**Engineer:** The target is a Knr4/Smi1-like domain-containing protein from Gimesia: MLSEYLLLSDQMRPGYSASLGSANVASEKEFLQEHKTLPDFFIRLYSEVEGTRAGIEDQSLMDFLPGYRLIHWAELRDCCETCHKILGIDGYYPFLANYSSDFYCWKDGAVYDVSHDCPTPTLIHHSVADFLKTICGCYTSGVYFLDEDGYLDYDFEQERLLAIKLNPQVDYWLEG

The starting nanobody, numbered sequentially, is: EVQLVESGGGLVQAGGSLRLSCVASGITRKLLPMAWYRQPPGNERDWVATIYRRYLYYADSVKGRFTVSRDNAKNTLYLQMNSLEPEDTATYYCWDIFSQIWGQGTLVTVSS

The predicted pose of the binder on its target:
């Protein structure tokens, strides 16, 4: 699922994919016992990686994409609870979190933005495939880059222009 | 090993200002993602503001009134609170997002 994106990430930030940890059978079983009804997307995701580790020593490896970390399976329960408090409904499953209370959520194969101050989720990608194509395109086109301190950063307007092309009929990207 | 100590709380009249500080010790790395939370009396902790590199995030209730900032040389996080209202009364905490460590808290009381 993530192999192309992680390859691109490692080219810019050596050691990034390793920093996400390798899943193991014991941790996967513990995760599944805690989250018995999670969609297959999460089972596949956490069979490949564990997520951004708490207390990571190299902070330049925190972001999965600019401003957002990949939720570690150990924090997923808390993130799901926060999403439920924001939305008041179930069915939106967070997999990326920023450093406040905003998320990228999976719902029925699509990807939504969930902001702490908005009770309405916003569609940003029609599918996980469109999401992955977009963020891979951000690396290959130079929309993602390292800032002067070596941290992952991005060009906001160039991201928007690329995402419009790769996500037709998604209104989120038209609002500039 | 990591410790966070908040200070600068006190009693202030509505419309007034306070500047809170959070000093970190026992850390040799940059404290890139740091947050302020507040706990009003008898309520849960509410997020107030986060600073991460050039990204600044604010709860809607404090946008335009509060400013978060950091002095990396002093390992100190700041919260400048202006135009204070009685509903801003709370114990304010700083939070190191990655180590998941809370400070002890500093009490802010806003009188009407």
């Amino acid at each position: 699922m993530l192999s192309e994106y992680l390859l691109l990430s490692d080219q810019m930030r050596p050691g990034y994919s390793a920093s996400l940890g390798s899943a193991n059978v014991a941790s996967e079983k513990e995760f599944l016992q805690e989250h018995k009804t999670l969609p297959d997307f999460f089972i596949r995701l956490y069979s490949e990686v564990e997520g951004t580790r708490a207390g990571i020593e190299d902070q330049s490896l925190m972001d999965f994409l600019p401003g957002y970390r990949l939720i570690h399976w150990a924090e997923l329960r808390d993130c799901c609870e926060t999403c439920h408090k924001i939305l008041g409904i179930d069915g939106y499953y967070p997999f990326l979190a920023n450093y406040s209370s905003d998320f990228y959520c999976w719902k029925d194969g699509a990807v939504y933005d969930v902001s702490h101050d908005c009770p309405t989720p916003t569609l940003i990608h029609h599918s996980v495939a469109d999401f992955l194509k977009t963020i891979c395109g951000c690396y290959t086109s130079g929309v993602y880059f390292l800032d002067e301190d070596g941290y992952l950063d991005y060009d906001f307007e160039q991201e928007r222009l690329l995402a419009i092309k790769l996500n037709p009929q998604v209104d989120y990207w038209l609002e500039g | 090993e990591v410790q966070l100590v908040e200070s600068g709380g006190g009693l202030v009249q509505a419309g007034g200002s306070l500047r809170l500080s959070c000093v970190a010790s026992g850390i040799t790395r940059k404290l890139l993602p740091m947050a302020w939370y507040r706990q009003p009396p008898g309520n849960e902790r509410d997020w107030v503001a986060t600073i991460y590199r050039r990204y600044l995030y604010y709860a809607d209730s404090v946008k335009g009134r509060f400013t978060v900032s950091r002095d990396n040389a002093k390992n100190t996080l700041y919260l400048q609170m202006n135009s204070l209202e009685p509903e801003d009364t709370a114990t304010y905490y700083c939070w190191d997002i990655f180590s998941q460590i809370w400070g002890q808290g500093t009490l802010v009381t806003v009188s009407s």

**Analyst:** All structures and binding effects here come from computation, not measurement.

**Engineer:** What about changing binder proline 33 to lysine and threonine 50 to tryptophan?

**Analyst:** Both touch target Tyr99, with threonine hydrogen-bonding to its backbone and proline also reaching target Met62. The mutant is predicted to bind far worse. It has no reliable pose; the larger side chains may crowd that tyrosine.

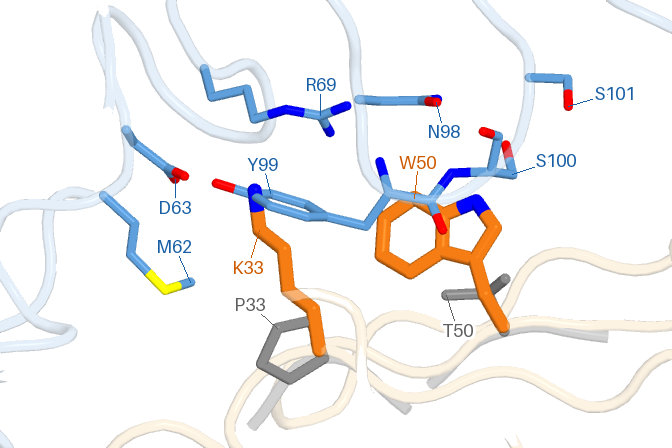
Proline 33 to lysine and threonine 50 to tryptophan on the earlier pose, old side chains gray, new orange, and target residues, including Met62 and Tyr99, blue. These views use one predicted model apiece and draw its polar contacts as dashes; a bond that most other predictions lack is treated as absent in the text.

**Engineer:** And arginine 53 to glutamine with arginine 54 to lysine?

**Analyst:** Both arginines form salt bridges with target Asp153, the first also with Asp63 and Asp147. Predicted affinity decreases. The pose is uncertain, but removing a positive charge probably suits this acidic patch poorly.

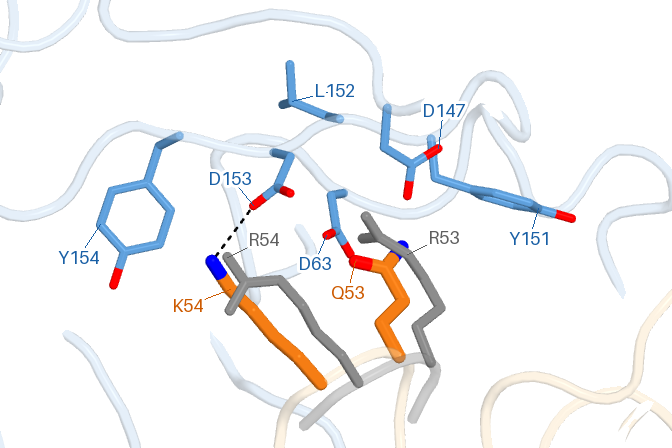
Arginine 53 to glutamine and arginine 54 to lysine near target Asp63, Asp147 and Asp153.

**Engineer:** Tyrosine 58 to histidine, phenylalanine 98 to glutamine and glutamine 100 to arginine?

**Analyst:** Tyrosine grazes target His116, phenylalanine lies against target Gly55, Ile56 and Met62, and glutamine has no lasting partner. Predicted binding is improved, making this the best design so far. Binder Gln98 hydrogen-bonds to target Gln59 and the Ile56 backbone. That may explain the gain, since the other edits add no contacts.

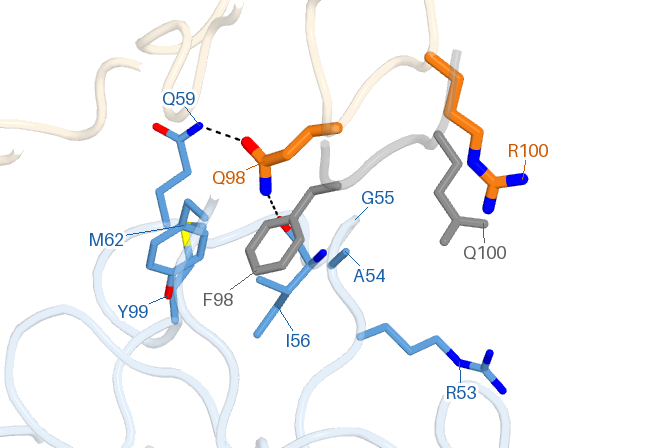
Phenylalanine 98 to glutamine and glutamine 100 to arginine near target Ile56 and Gln59.

**Engineer:** From there, leucine 32 to proline, threonine 50 to glycine and arginine 53 to leucine?

**Analyst:** On the target, leucine contacts Gln59 and Tyr151, threonine meets Tyr99, and arginine pairs with Asp63 and Asp153. This comes out far behind in the prediction. No dependable pose emerges; lost charge and altered backbone flexibility could both contribute.

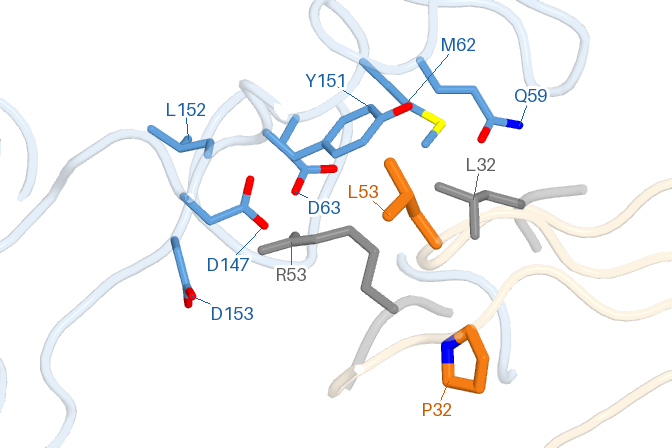
Arginine 53 to leucine and leucine 32 to proline near target Gln59 and Asp153.

**Engineer:** How about leucine 32 to isoleucine, glutamine 98 to alanine and serine 99 to tyrosine?

**Analyst:** Leucine's backbone and glutamine both bond to target Gln59, while serine holds nothing steadily. Predicted binding is greatly reduced. Those bonds vanish, as do binder Lys30's bond to that glutamine and binder Arg53's bridge to target Asp153. These losses probably matter, but no single edit can be blamed.

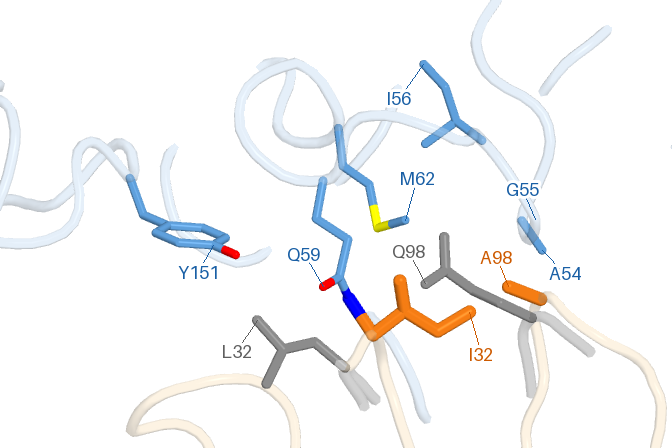
Glutamine 98 to alanine and leucine 32 to isoleucine near target Gly55 and Gln59.

**Engineer:** Proline 33 to alanine, isoleucine 97 to phenylalanine and glutamine 98 to alanine?

**Analyst:** On the target, proline touches Met62 and Tyr99, isoleucine brushes Tyr99, and glutamine bonds to Ile56 and Gln59. This mutant is predicted to bind far better, and all three edits carry forward.

Binder Phe97 rests against target Arg69 and Tyr99, binder Ala98 bonds backbone to backbone with target Gly55, and binder Arg100 reaches the target's Thr52 backbone. Binder Arg53 loses its bridge to target Asp63. The smaller side chains may let the loops settle closer. Ala98 also appears in the previous mutant, so the accompanying edits evidently matter.

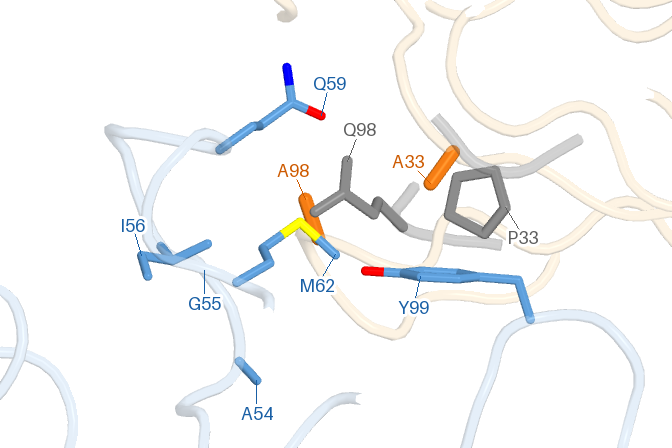
Glutamine 98 to alanine and proline 33 to alanine near target Gly55 and Tyr99.

**Engineer:** What happens with lysine 30 to aspartate and leucine 32 to isoleucine?

**Analyst:** Lysine's backbone bonds to target Gln59, and leucine touches target Gln59 and Tyr151. Predicted affinity increases, so this becomes the best design so far. Aspartate keeps the backbone bond, while isoleucine adds its own to target Gln59 and reaches Met62. Its branched shape may fit better in this setting.

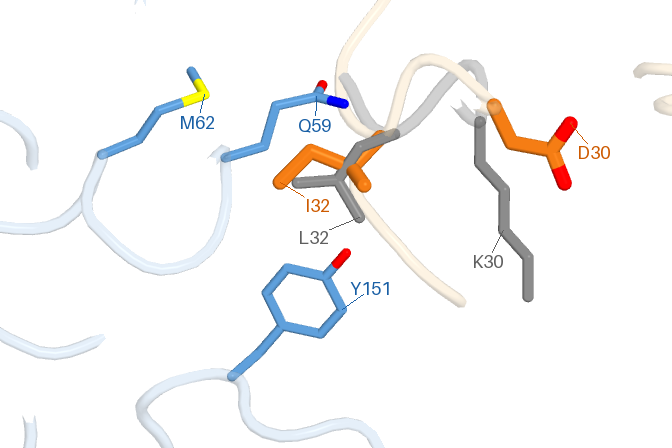
Leucine 32 to isoleucine and lysine 30 to aspartate near target Gln59, Met62 and Tyr151.

**Engineer:** Isoleucine 32 to asparagine, alanine 33 to methionine and arginine 100 to asparagine?

**Analyst:** Isoleucine has those same contacts, alanine meets target Tyr99, and arginine forms a salt bridge with target Glu75. The combination is predicted to be very damaging. The pose is unresolved; lost hydrophobic packing, crowding and lost charge are all plausible causes.

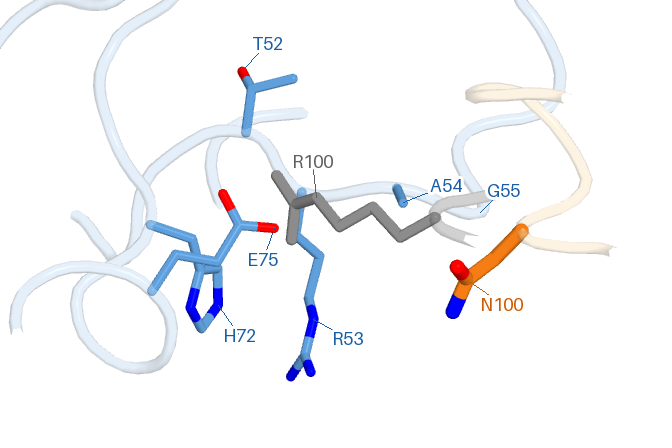
Arginine 100 to asparagine near target Thr52 and Glu75.

**Engineer:** And threonine 50 to valine, tyrosine 57 to serine and alanine 59 to asparagine?

**Analyst:** They contact target Tyr99, Ser100 and, faintly, His116, respectively. Predicted affinity decreases sharply. There is no trustworthy pose, but valine lacks threonine's hydrogen-bonding hydroxyl and serine offers less packing surface, either of which might hurt.

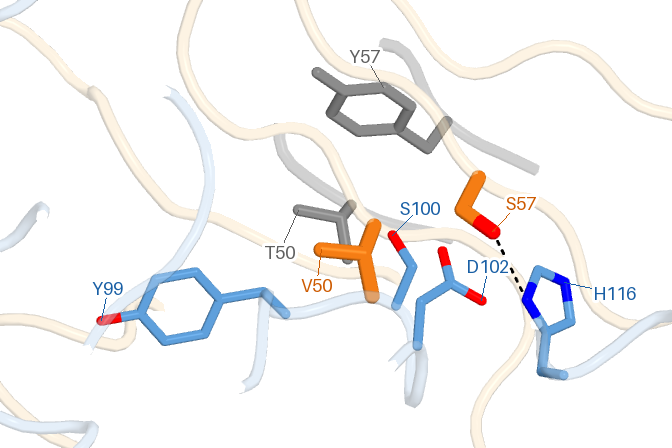
Tyrosine 57 to serine and threonine 50 to valine near target Tyr99 and Ser100.

**Engineer:** Arginine 29 to tyrosine, phenylalanine 97 to isoleucine and arginine 100 to asparagine?

**Analyst:** The first skims target Glu57 through Gln59, the second meets target Arg69 and Tyr99, and the third holds target Thr52 and Glu75. The mutant is predicted to bind much worse. Target Arg69 loses its packing partner and Thr52 and Glu75 their bonds, probably loosening the binder's CDR3 loop.

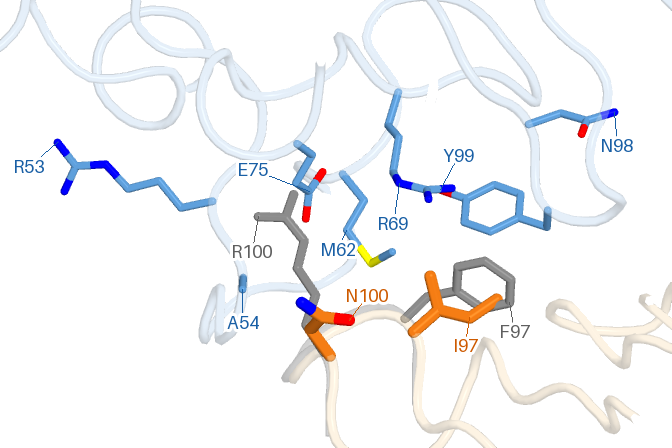
Arginine 100 to asparagine and phenylalanine 97 to isoleucine near target Arg69 and Glu75.

**Engineer:** What if arginine 29 to tyrosine comes with tyrosine 55 to arginine?

**Analyst:** Both original residues only graze the target, around Gln59 and Asp153 respectively. Predicted binding is strongly reduced. Binder Arg55 bonds to target Tyr154, but binder Ile32 loses its bond to target Gln59, and packing against target Met62 recedes. The harm may be indirect.

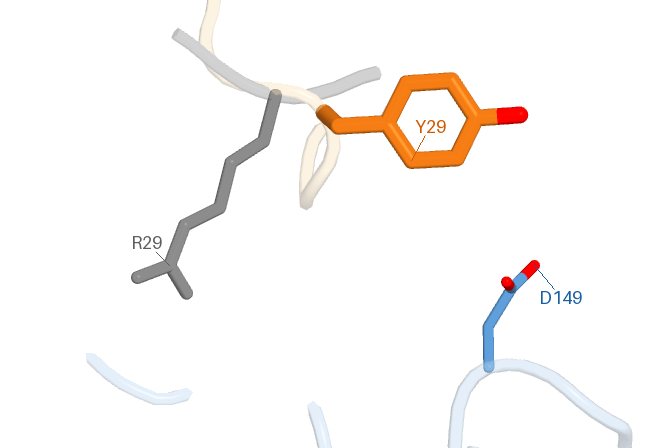
Arginine 29 to tyrosine near target Asp149, with the old binder overlaid on the new pose.

**Engineer:** Threonine 50 to alanine, tyrosine 52 to phenylalanine and serine 99 to arginine?

**Analyst:** On the target, threonine bonds to the Tyr99 backbone, tyrosine bonds to Asp63, and serine brushes Ala54 and Gly55. This falls far behind in the prediction. Packing against target Tyr99 survives, but both hydrogen bonds go and binder Ile32 loses contacts, suggesting the hydroxyls help position the binder.

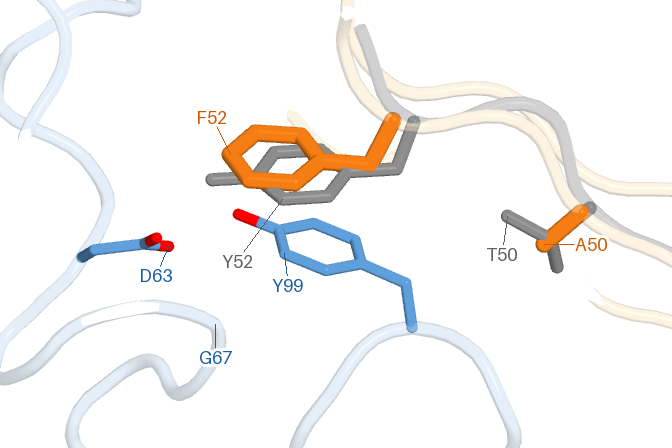
Tyrosine 52 to phenylalanine and threonine 50 to alanine near target Asp63 and Tyr99.

**Engineer:** How do arginine 54 to isoleucine and arginine 100 to leucine fare?

**Analyst:** The first pairs with target Asp147 and Asp153, the second with target Glu75. Predicted affinity decreases. Isoleucine finds no stable contact, while leucine still touches target Ala54 and Glu75. Packing apparently cannot replace the salt bridges.

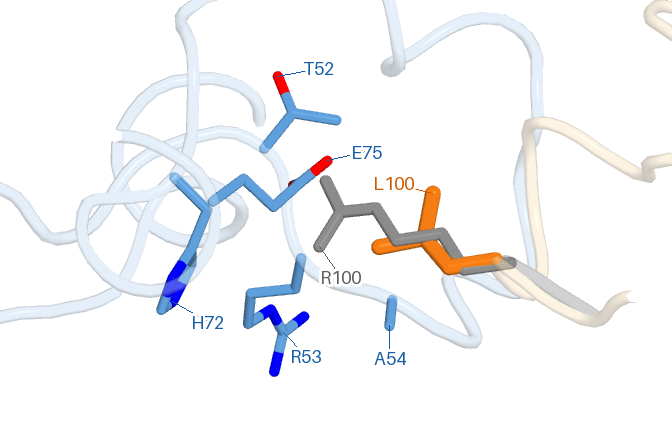
Arginine 100 to leucine near target Ala54 and Glu75.

**Engineer:** Isoleucine 32 to phenylalanine, threonine 50 to tyrosine and serine 99 to leucine?

**Analyst:** On the target, isoleucine meets Gln59, Met62 and Tyr151, threonine bonds to Tyr99, and serine skims Ala54 and Gly55. The edits are predicted to be highly damaging. Both rings add packing, but the hydrogen bonds at their positions disappear and binder Tyr57 leaves target Ser100. Their bulk may displace neighbors.

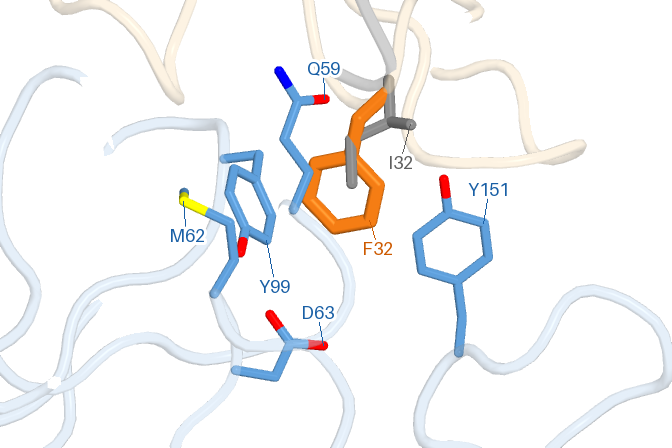
Isoleucine 32 to phenylalanine near target Met62, Tyr99 and Tyr151.

**Engineer:** And arginine 29 to serine, isoleucine 32 to serine and arginine 100 to leucine?

**Analyst:** The first grazes target Gln59, the second sits against target Gln59, Met62 and Tyr151, and the third bonds to target Thr52 and Glu75. Predicted binding is much reduced. Both serines hydrogen-bond to target Gln59, but that seems not to offset lost packing at target Met62 and fewer salt bridges to Glu75, Asp147 and Asp153.

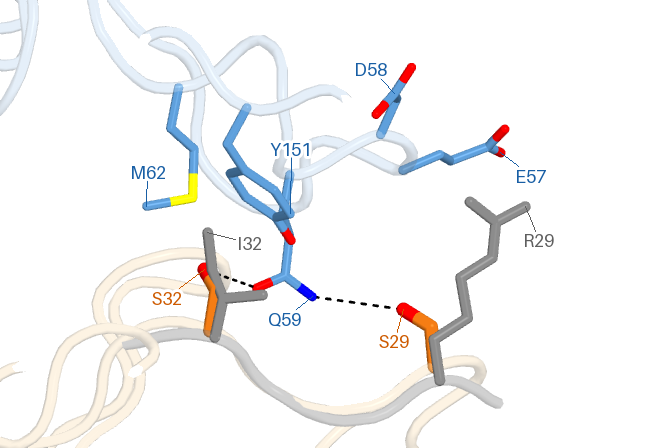
Isoleucine 32 to serine and arginine 29 to serine near target Gln59 and Met62.

**Engineer:** Phenylalanine 97 to aspartate with arginine 100 to threonine?

**Analyst:** The ring lies against target Arg69 and Tyr99, and arginine pairs with target Glu75. The mutant is predicted to bind far worse. Its placement is uncertain, but it probably suffers from losing aromatic packing and making the loop more negative beside an acidic target.

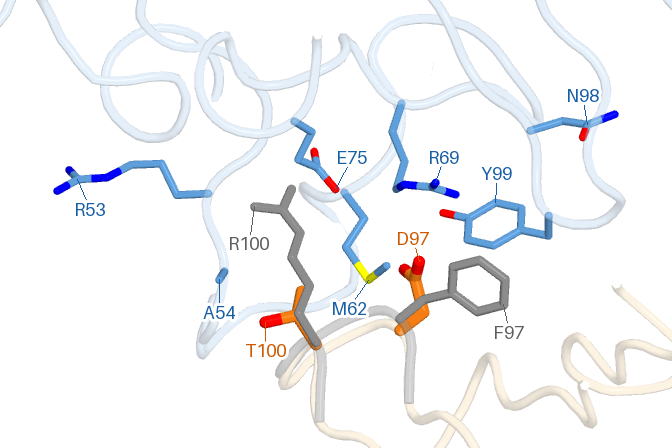
Arginine 100 to threonine and phenylalanine 97 to aspartate on the earlier pose, near target Arg69 and Glu75.

**Engineer:** What about isoleucine 32 to leucine and alanine 98 to phenylalanine?

**Analyst:** Both current residues touch target Gln59 and Met62. Restoring the starting residues comes out far behind in the prediction. Phenylalanine adds packing at target Gly55 and Ile56, but leucine loses target Met62 and the Gln59 bond, and binder Phe97 leaves target Arg69. The extra ring may push CDR3 out of place.

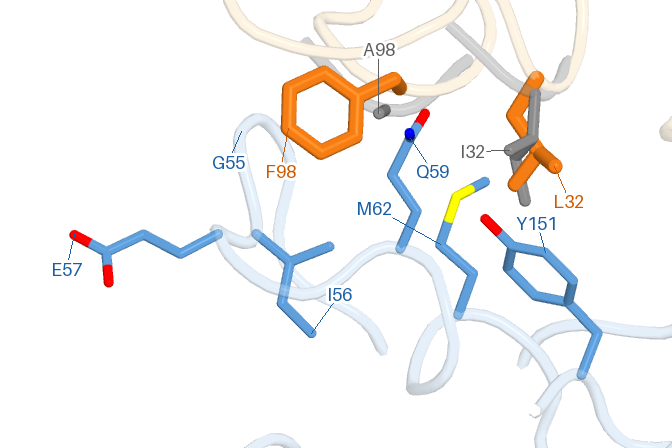
Alanine 98 to phenylalanine and isoleucine 32 to leucine near target Ile56 and Met62.

**Engineer:** Aspartate 30 to serine, arginine 53 to asparagine and arginine 54 to asparagine?

**Analyst:** Aspartate's backbone bonds to target Gln59, and both arginines pair with target Asp147 and Asp153. Predicted binding is reduced. The pose shifts, and of the new residues only Asn53 brushes the target, at Thr82 and Ser101. The arginines probably help orient the binder.

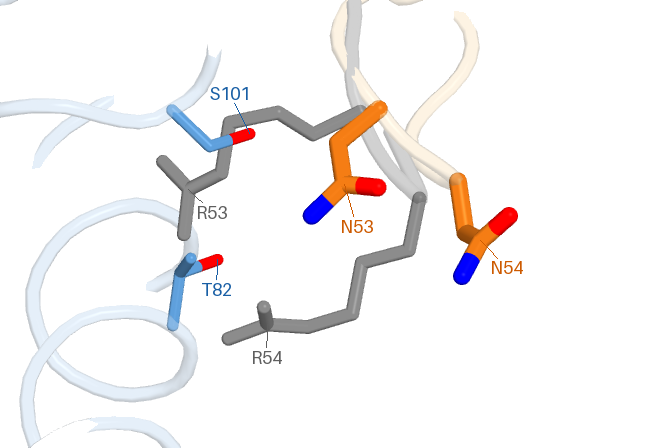
Arginine 53 to asparagine and arginine 54 to asparagine near target Thr82 and Ser101, with the old binder overlaid on the new pose.

**Engineer:** Which design is best overall?

**Analyst:** The one carrying Asp30, Ile32, Ala33, His58, Phe97, Ala98 and Arg100, predicted to bind far better than the start: EVQLVESGGGLVQAGGSLRLSCVASGITRDLIAMAWYRQPPGNERDWVATIYRRYLYHADSVKGRFTVSRDNAKNTLYLQMNSLEPEDTATYYCWDFASRIWGQGTLVTVSS

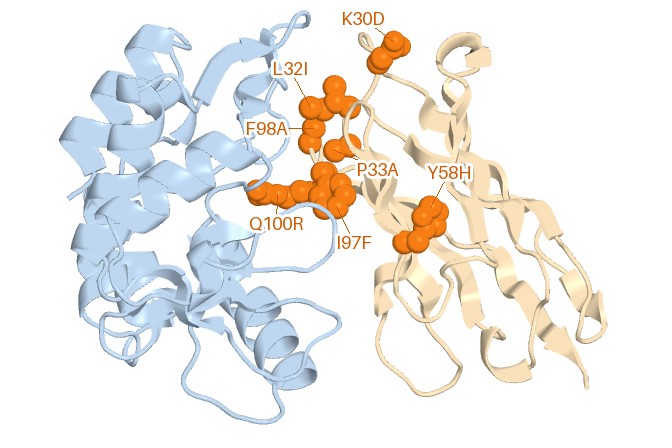
The final complex, target pale blue and binder pale orange, with changed side chains as orange spheres.

**Engineer:** What does this target want from a binder?

**Analyst:** The predictions favor positive charge facing its acidic patches: binder Arg53 and Arg54 at target Asp147 and Asp153, and binder Arg100 at target Glu75. They favor branched, hydrophobic Ile32 against target Gln59, Met62 and Tyr151, and aromatic Phe97 against target Arg69 and Tyr99, with small residues at binder positions 33 and 98. Hydroxyls on binder Thr50 and Tyr52 suit the target's Tyr99 backbone and Asp63, while binder Trp47 and Tyr57 cover target Ser100.

They disfavor neutralizing those arginines, removing those hydroxyls, making binder position 32 polar, or adding bulk at 32, 33, 50 or 98. Every mutant combines edits, so these preferences for individual positions remain inferences.